The site on this bacterial BolA family transcriptional regulator posed a problem of mixed chemistry: a binder had to cover nonpolar side chains on helices and loops while accommodating the charged groups beside them. All structures and outcomes here were computed, and none was tested by experiment.

Target sequence: MTEHKTQLSRASRIETQLRELFSPVHFVLTDQSSQHAGHAGARPGGETHYHLSMHAAAFQGLSRVARQRLVYDALREEFDTGLHALTLDLKEAAGA

Starting nanobody (VHH) sequence: EVQLVESGGGLVQAGGSLRLSCVASGIIVSKRIMAWYRQPPGNERDWVATILGEVILYADSVKGRFTVSRDNAKNTLYLQMNSLEPEDTATYYCWDNRNQIWGQGTLVTVSS

Co-folded model of the target and the binder:
């Protein structure tokens, strides 16, 4: 899918990219920006703070820190353009 | 059709080195999450390393001894294993996340 960043929300871009890369069996992304208004990194219009719960086979055997690094590096452009905080709950897929 | 073929395994003395190869067909190794896993005899499969783009992550047990690299022209993923110890003995598998595909594995035996 070709997207224009001005036409898609950050949440939509994150979901599209992570689903393509990880093929998760569980994916829930929650925008928490309104809860952090007035803090460092907050911006008018939000889209700065998220929580992600994701289960994917790529996490099998990885430590918590390794799982987090894999996701953060996948989303580097979002952090460069205003994503301030992303909290993570990352688990293996069932089976195998 | 997607296939992964590992090679380069063999018998090596402790302290030695081996380089494993994973030749891929039907996918492009540079655009996806790929990983090395290993299965010691009689044990569960353990994670060794994961690569996505320029990012490479290693299990603590292999950091500083193992290095992953990629040759995009040959569509091949490598695992350079140095300072091998008997506990590194295992069948080593290449894995592609998108298709959930494993290679056949290549046996590495490290003798003391």
């Amino acid at each position: 899918m070709t997207e224009h960043k001005t036409q898609l929300s950050r949440a939509s871009r994150i979901e599209t990219q992570l689903r393509e890369l990880f093929s998760p069996v569980h994916f829930v992304l929650t925008d928490q920006s309104s809860q952090h208004a007035g803090h460092a990194g907050a911006r008018p219009g939000g889209e700065t703070h998220y929580h992600l719960s994701m289960h994917a086979a790529a996490f099998q055997g990885l430590s918590r820190v390794a799982r987090q690094r894999l996701v953060y590096d996948a989303l580097r452009e979002e952090f460069d353009t205003g994503l301030h905080a992303l909290t993570l709950d990352l688990k293996e897929a069932a089976g195998a | 059709e997607v296939q992964l073929v590992e090679s380069g395994g063999g018998l090596v003395q402790a302290g030695g080195s081996l380089r494993l190869s994973c030749v891929a067909s039907g996918i492009i190794v540079s655009k996806r999450i790929m990983a090395w896993y290993r299965q010691p005899p009689g044990n569960e499969r353990d994670w060794v390393a994961t690569i996505l783009g320029e990012v490479i992550l290693y299990a603590d047990s292999v950091k500083g001894r193992f290095t992953v690299s990629r040759d995009n022209a040959k569509n091949t993923l490598y695992l350079q294993m140095n300072s091998l110890e008997p506990e590194d003995t295992a069948t080593y598998y290449c894995w592609d996340n998108r298709n959930q595909i494993w290679g056949q594995g290549t046996l590495v035996t490290v003798s003391s």

Numbering is sequential along each chain and follows no antibody scheme. At the start, binder Ile33 and Trp95 covered target Phe22, Ala57 and Ala58. Binder Trp47 lay against target Gly61, Leu62 and Ala66, while CDR2 met target Leu21 and the helix from Ala66 to Asp73. Binder Tyr37 and Asn97 hydrogen-bonded to the target backbone. Each step mutated the parent, meaning the best design so far.

## Step 1: positions 33 and 100

Mutating Ile33 to Gln and Gln100 to Leu was predicted to weaken binding greatly. Ile33 had rested on target Phe22 and Ala58, whereas Gln100 only grazed target Ala57. The variant could not be placed reliably. A polar amide on a nonpolar patch was a plausible cause, although neither mutation was tested alone.

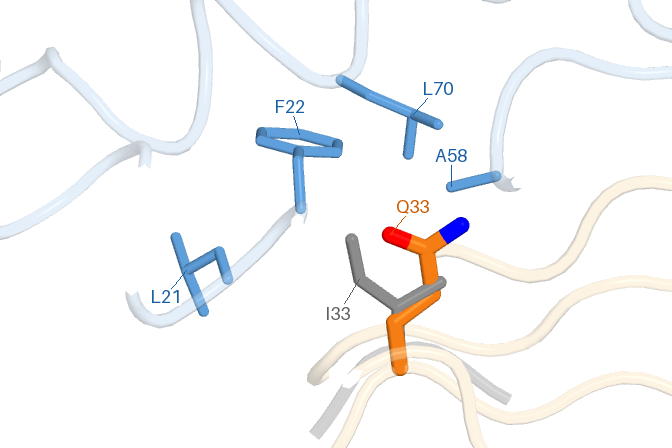
Ile33 to Gln near target Leu21, Phe22, Ala58 and Leu70, with the old side chain gray, the new one orange and target residues blue. These views use one predicted model apiece and draw its polar contacts as dashes; the text follows the consensus of the predictions, so the two can differ.

## Step 2: positions 97 and 98

With Asn97 to Ala and Arg98 to Lys, the modelled interface improved. Ala97 gave up hydrogen bonds to the backbone of target Leu21 and Phe22. However, where Arg98 had made no lasting contact, Lys98 formed a salt bridge with target Glu20 and a backbone hydrogen bond to target Ser23. Together the mutations may have seated CDR3 better, and both were carried forward.

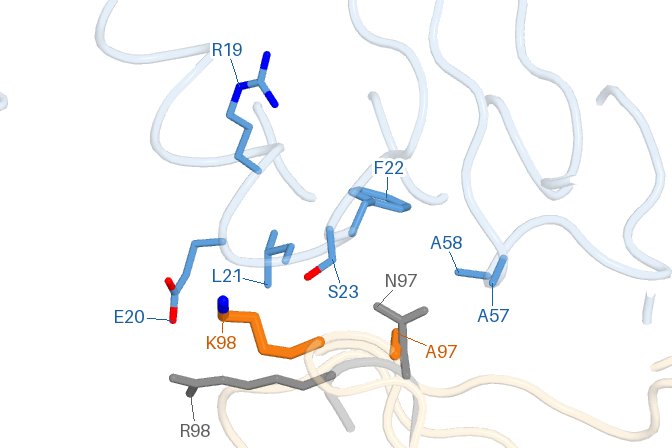
Asn97 to Ala and Arg98 to Lys beside target Glu20, Leu21, Phe22 and Ser23.

## Step 3: positions 57 and 97

Leu57 to Gln with Ala97 to Leu sharply reduced predicted binding. Leu57 had lain along target Ala66, Arg69 and Leu70, and Ala97 had lightly touched the target around Phe22. No dependable binding geometry emerged for the variant. Added polarity at 57, crowding at 97, or both could have been responsible.

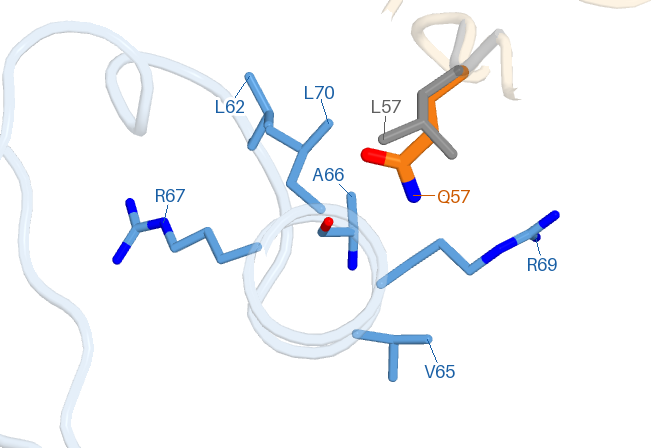
Leu57 to Gln, overlaid on the parent's pose, near target Ala66, Arg69 and Leu70.

## Step 4: positions 33, 57 and 98

The modelled interaction became much weaker after Ile33 to Ser, Leu57 to Met and Lys98 to Ile. The binder shifted, though Met57 retained leucine's partners. Ser33 lost isoleucine's close fit against target Leu21 and Phe22, and Ile98 lost the bonds to target Glu20 and Ser23. These losses suggested causes, but their shares could not be separated.

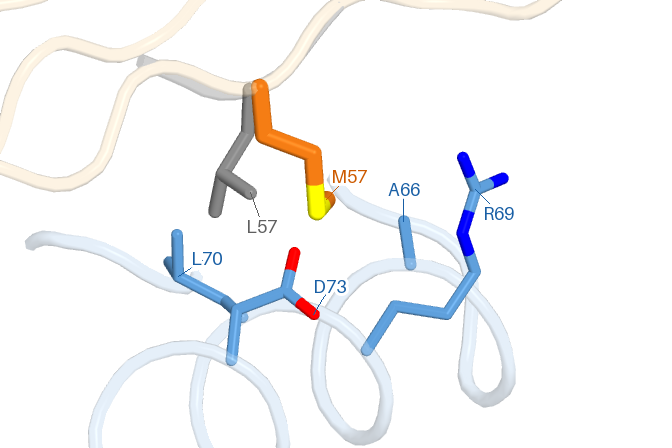
Leu57 to Met, with the parent overlaid on the new pose, near target Ala66, Arg69, Leu70 and Asp73.

## Step 5: positions 50 and 52

Thr50 to Ile together with Leu52 to Met was predicted to impair binding. Residue 50 exchanged target Leu70 for Leu62. Met52 kept target Leu21 and Ala74 and also reached Leu70 and Asp73, while binder Lys98 no longer packed against target Glu20. Methionine's wider reach therefore did not ensure a better interface, and either mutation could have carried the cost.

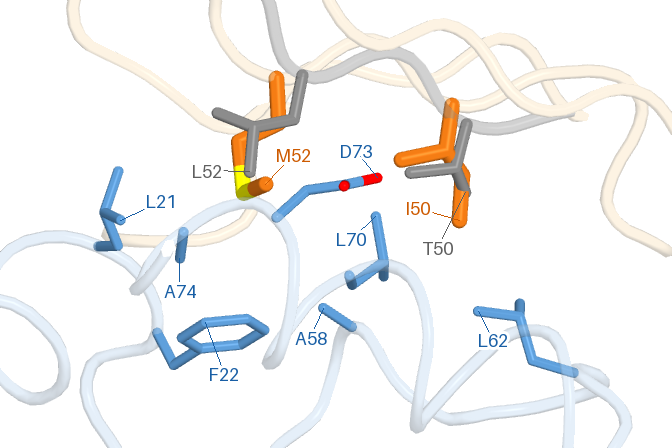
Thr50 to Ile and Leu52 to Met among target Leu21, Leu62, Leu70, Asp73 and Ala74.

## Step 6: position 52

Leu52 to Val made the modelled interface deteriorate. The shorter side chain still met target Leu21 but fell short of Ala74. Elsewhere, binder Ile33 gained target Ala58, and binder Lys98 lost its packing against target Glu20. Position 52 appeared to need more reach than valine offered.

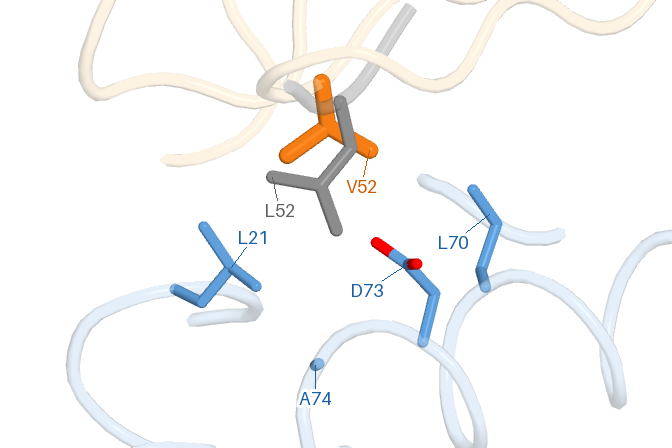
Leu52 to Val facing target Leu21, Leu70, Asp73 and Ala74.

## Step 7: positions 33 and 57

Predicted binding was essentially unchanged by Ile33 to Leu and Leu57 to Ile. Leu33 kept target Phe22 and traded Leu21 for Ala58, while Ile57 kept target Ala66 and Leu70 but lost Arg69. The hydrogen bond from binder Tyr37 to target Gln60 also disappeared. Preserving nonpolar bulk seemed sufficient, but without a gain the parent was retained.

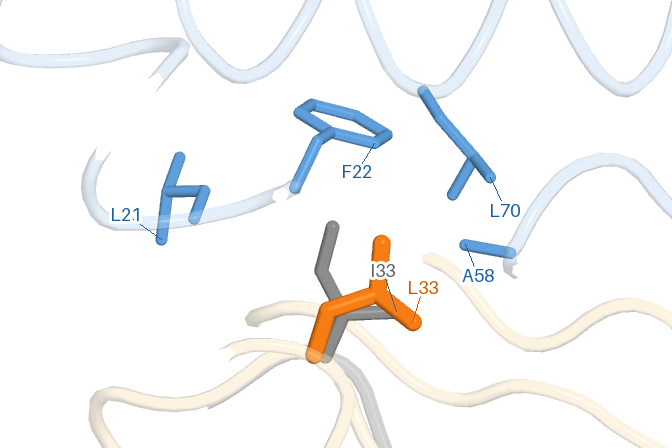
Ile33 to Leu near target Leu21, Phe22, Ala58 and Leu70.

## Step 8: position 50

Thr50 to Val was predicted to weaken binding severely. Both residues lay against target Leu70, so the contacts did not explain the result. Valine has nearly the shape of threonine, with a methyl in place of the hydroxyl. That hydroxyl may have supported the binder's local structure.

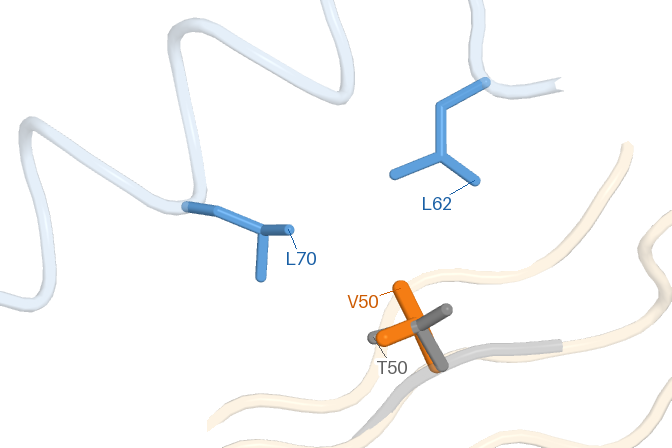
Thr50 to Val beside target Leu62 and Leu70.

## Step 9: position 52

After Leu52 to Tyr, the modelled interaction was about as strong as before. Tyrosine spanned target Leu21 and Ala74, as leucine had. Read alongside the valine result, this suggested that reach mattered more than exact shape. Leucine stayed in the parent.

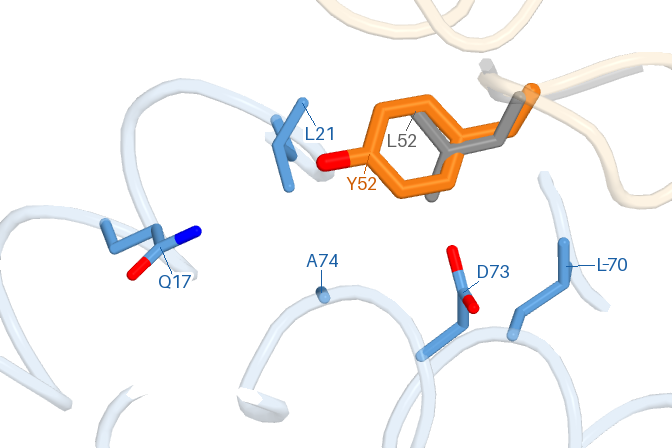
Leu52 to Tyr near target Gln17, Leu21, Leu70 and Ala74.

## Step 10: position 53

Gly53 to Arg improved predicted binding. Glycine had made no persistent contact, whereas arginine lay against target Asp73, formed a salt bridge with it and hydrogen-bonded to its backbone. These gains apparently outweighed any repulsion from nearby target Arg76. Because the mutation was made alone, the benefit could be assigned to it, and the variant became the parent.

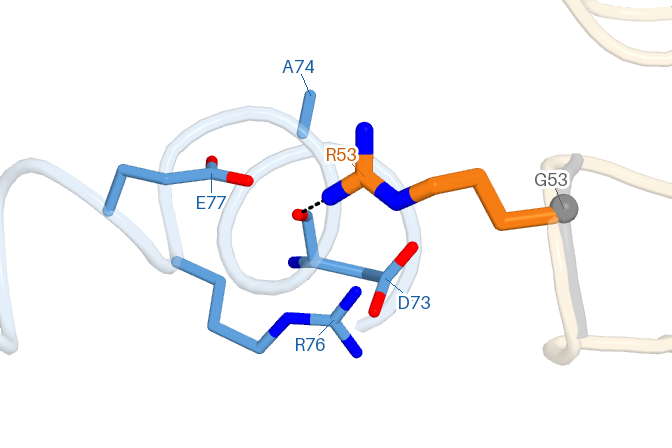
Gly53 to Arg opposite target Asp73, Ala74, Arg76 and Glu77.

## Step 11: positions 34 and 56

Met34 to Ile and Ile56 to Thr left predicted binding about the same. Residue 34 did not engage the target in either form, and residue 56 went from no regular contact to brushing target Arg69. Both seemed peripheral to the interface, and neither mutation was kept.

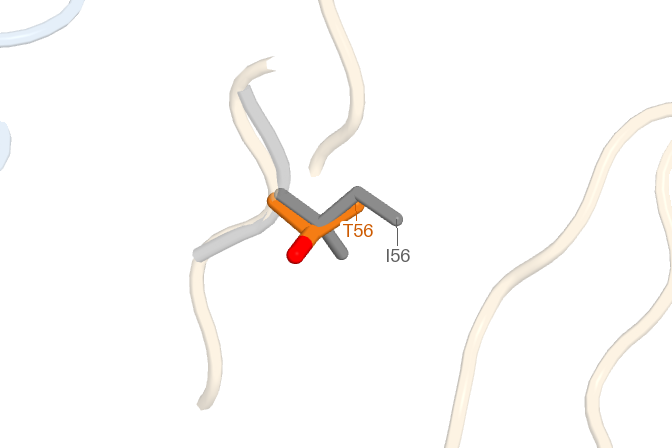
Ile56 to Thr, with no target residue near enough to be drawn.

## Step 12: positions 53 and 95

The modelled interface deteriorated with Arg53 to Ile and Trp95 to Phe. Ile53 lost all of arginine's interactions with target Asp73, and the smaller ring at 95 kept target Ala57 but lost Ala58. Binder Lys98 also lost its backbone hydrogen bond to target Ser23. Step 10 made the removal of arginine a likely contributor, but the cost of phenylalanine remained uncertain.

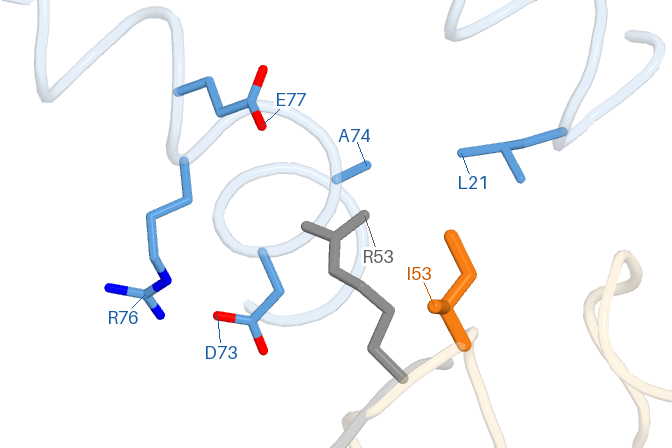
Arg53 to Ile near target Asp73, Ala74, Arg76 and Glu77.

## Step 13: positions 29, 55 and 99

Val29 to Leu, Val55 to Leu and Asn99 to Glu together strengthened the modelled interaction. Val55 had touched only target Asp73, while the longer leucine also covered target Arg69 and Leu70. Residues 29 and 99 had no stable target contacts before or after. Leu55 thus offered the simplest explanation, though its effect was not isolated. All three mutations entered the parent.

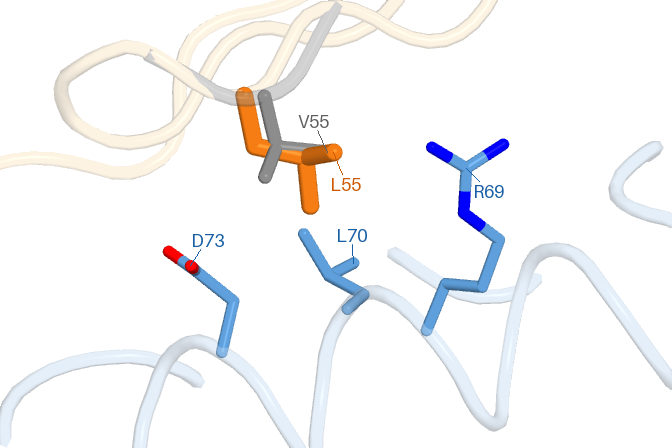
Val55 to Leu alongside target Arg69, Leu70 and Asp73.

## Step 14: position 98

Lys98 to Ser had little effect on predicted binding. Serine replaced the salt bridge to target Glu20 with a hydrogen bond to that residue's backbone, and it preserved the main-chain bond to target Ser23. The positive charge therefore appeared dispensable when other polar contacts were available. The parent kept lysine.

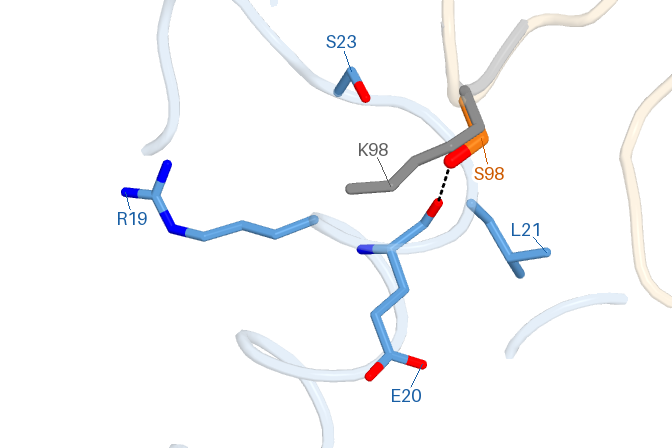
Lys98 to Ser beside target Arg19, Glu20, Leu21 and Ser23.

## Step 15: positions 33 and 98

Combining Ile33 to Pro with Lys98 to Asn was predicted to impair binding greatly. Pro33 kept target Leu21 and gained Ala58, but lost Phe22 and Leu70. Asn98 bonded to the backbone of target Leu21 instead of engaging Glu20 and Ser23. A salt bridge between binder Glu54 and target Arg76 also vanished. Proline may have strained the binder's backbone, but either mutation could have contributed.

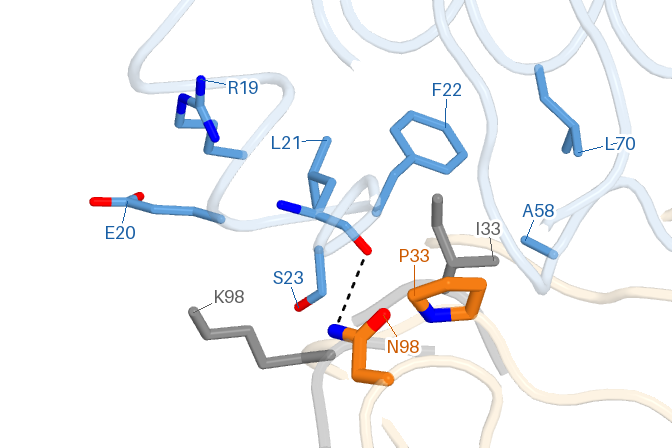
Ile33 to Pro and Lys98 to Asn near target Glu20, Leu21, Phe22, Ser23 and Leu70.

## Step 16: positions 55 and 98

With Leu55 to Tyr and Lys98 to Tyr, the modelled interaction became weaker. Tyr55 retained target Arg69 and Asp73, but both it and binder Ile33 lost target Leu70. Tyr98 kept the backbone bond to target Ser23 and lay against Glu20 without a salt bridge. Since serine had done without that bridge, poorer coverage of target Leu70 was a plausible, unproven cause.

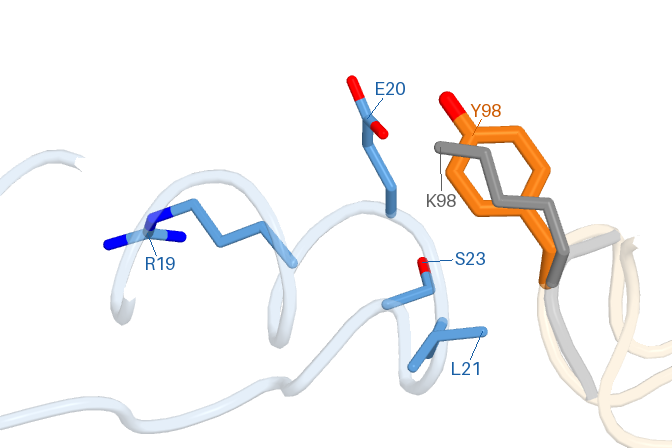
Lys98 to Tyr beside target Arg19, Glu20, Leu21 and Ser23.

## Step 17: position 57

Predicted binding held roughly steady after Leu57 to Val. Valine still met target Ala66 and Arg69, although it and binder Ile33 both lost target Leu70. A smaller nonpolar residue was evidently tolerated here, so not every contact with that target leucine was essential. The mutation was not adopted.

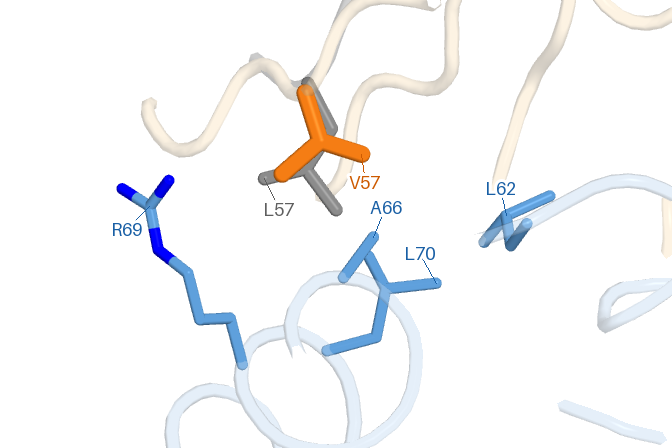
Leu57 to Val near target Leu62, Ala66, Arg69 and Leu70.

## What the predictions favored

The best design was the parent established in step 13, which was predicted to bind far better than the starting nanobody. It carried Val29 to Leu, Gly53 to Arg, Val55 to Leu, Asn97 to Ala, Arg98 to Lys and Asn99 to Glu.

Final sequence: EVQLVESGGGLVQAGGSLRLSCVASGIILSKRIMAWYRQPPGNERDWVATILRELILYADSVKGRFTVSRDNAKNTLYLQMNSLEPEDTATYYCWDAKEQIWGQGTLVTVSS

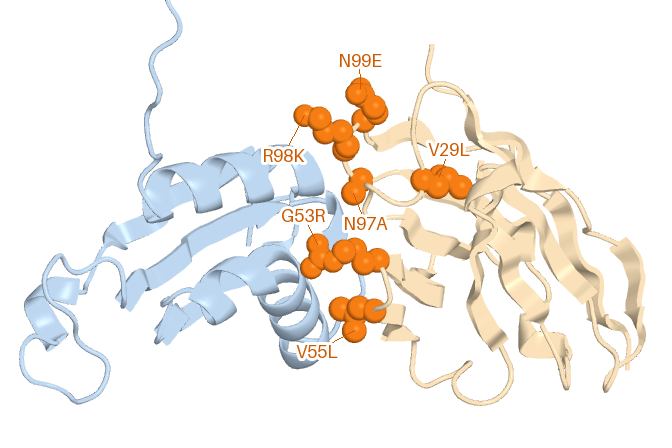
The final complex, with the target pale blue, the binder pale orange and side chains that differ from the start shown as orange spheres.

The predictions favored a nonpolar center over target Leu21, Phe22 and Leu70. On the binder, this meant Ile or Leu at 33, Leu or Tyr at 52, Leu at 55, and Leu, Ile or Val at 57, together with threonine at 50. Around that center, binder Trp47 covered target Gly61 and Leu62, binder Trp95 covered target Ala57 and Ala58, and binder Tyr37 bonded to the backbone of target Gln60. None of these three aromatics was tested individually.

At the rim, the predictions favored polar partners. Binder Arg53 paired with target Asp73, the clearest individual gain, and binder Glu54 paired with target Arg76. In CDR3, a small Ala97 worked with either Lys or Ser at 98, each of which made polar bonds to target Glu20 and Ser23.

The clearest choices to avoid were valine at binder position 50 or 52. More tentatively, because these came with other mutations, the predictions disfavored polar residues or proline at 33, glutamine at 57, tyrosine at 55, leucine at 97 and isoleucine at 53.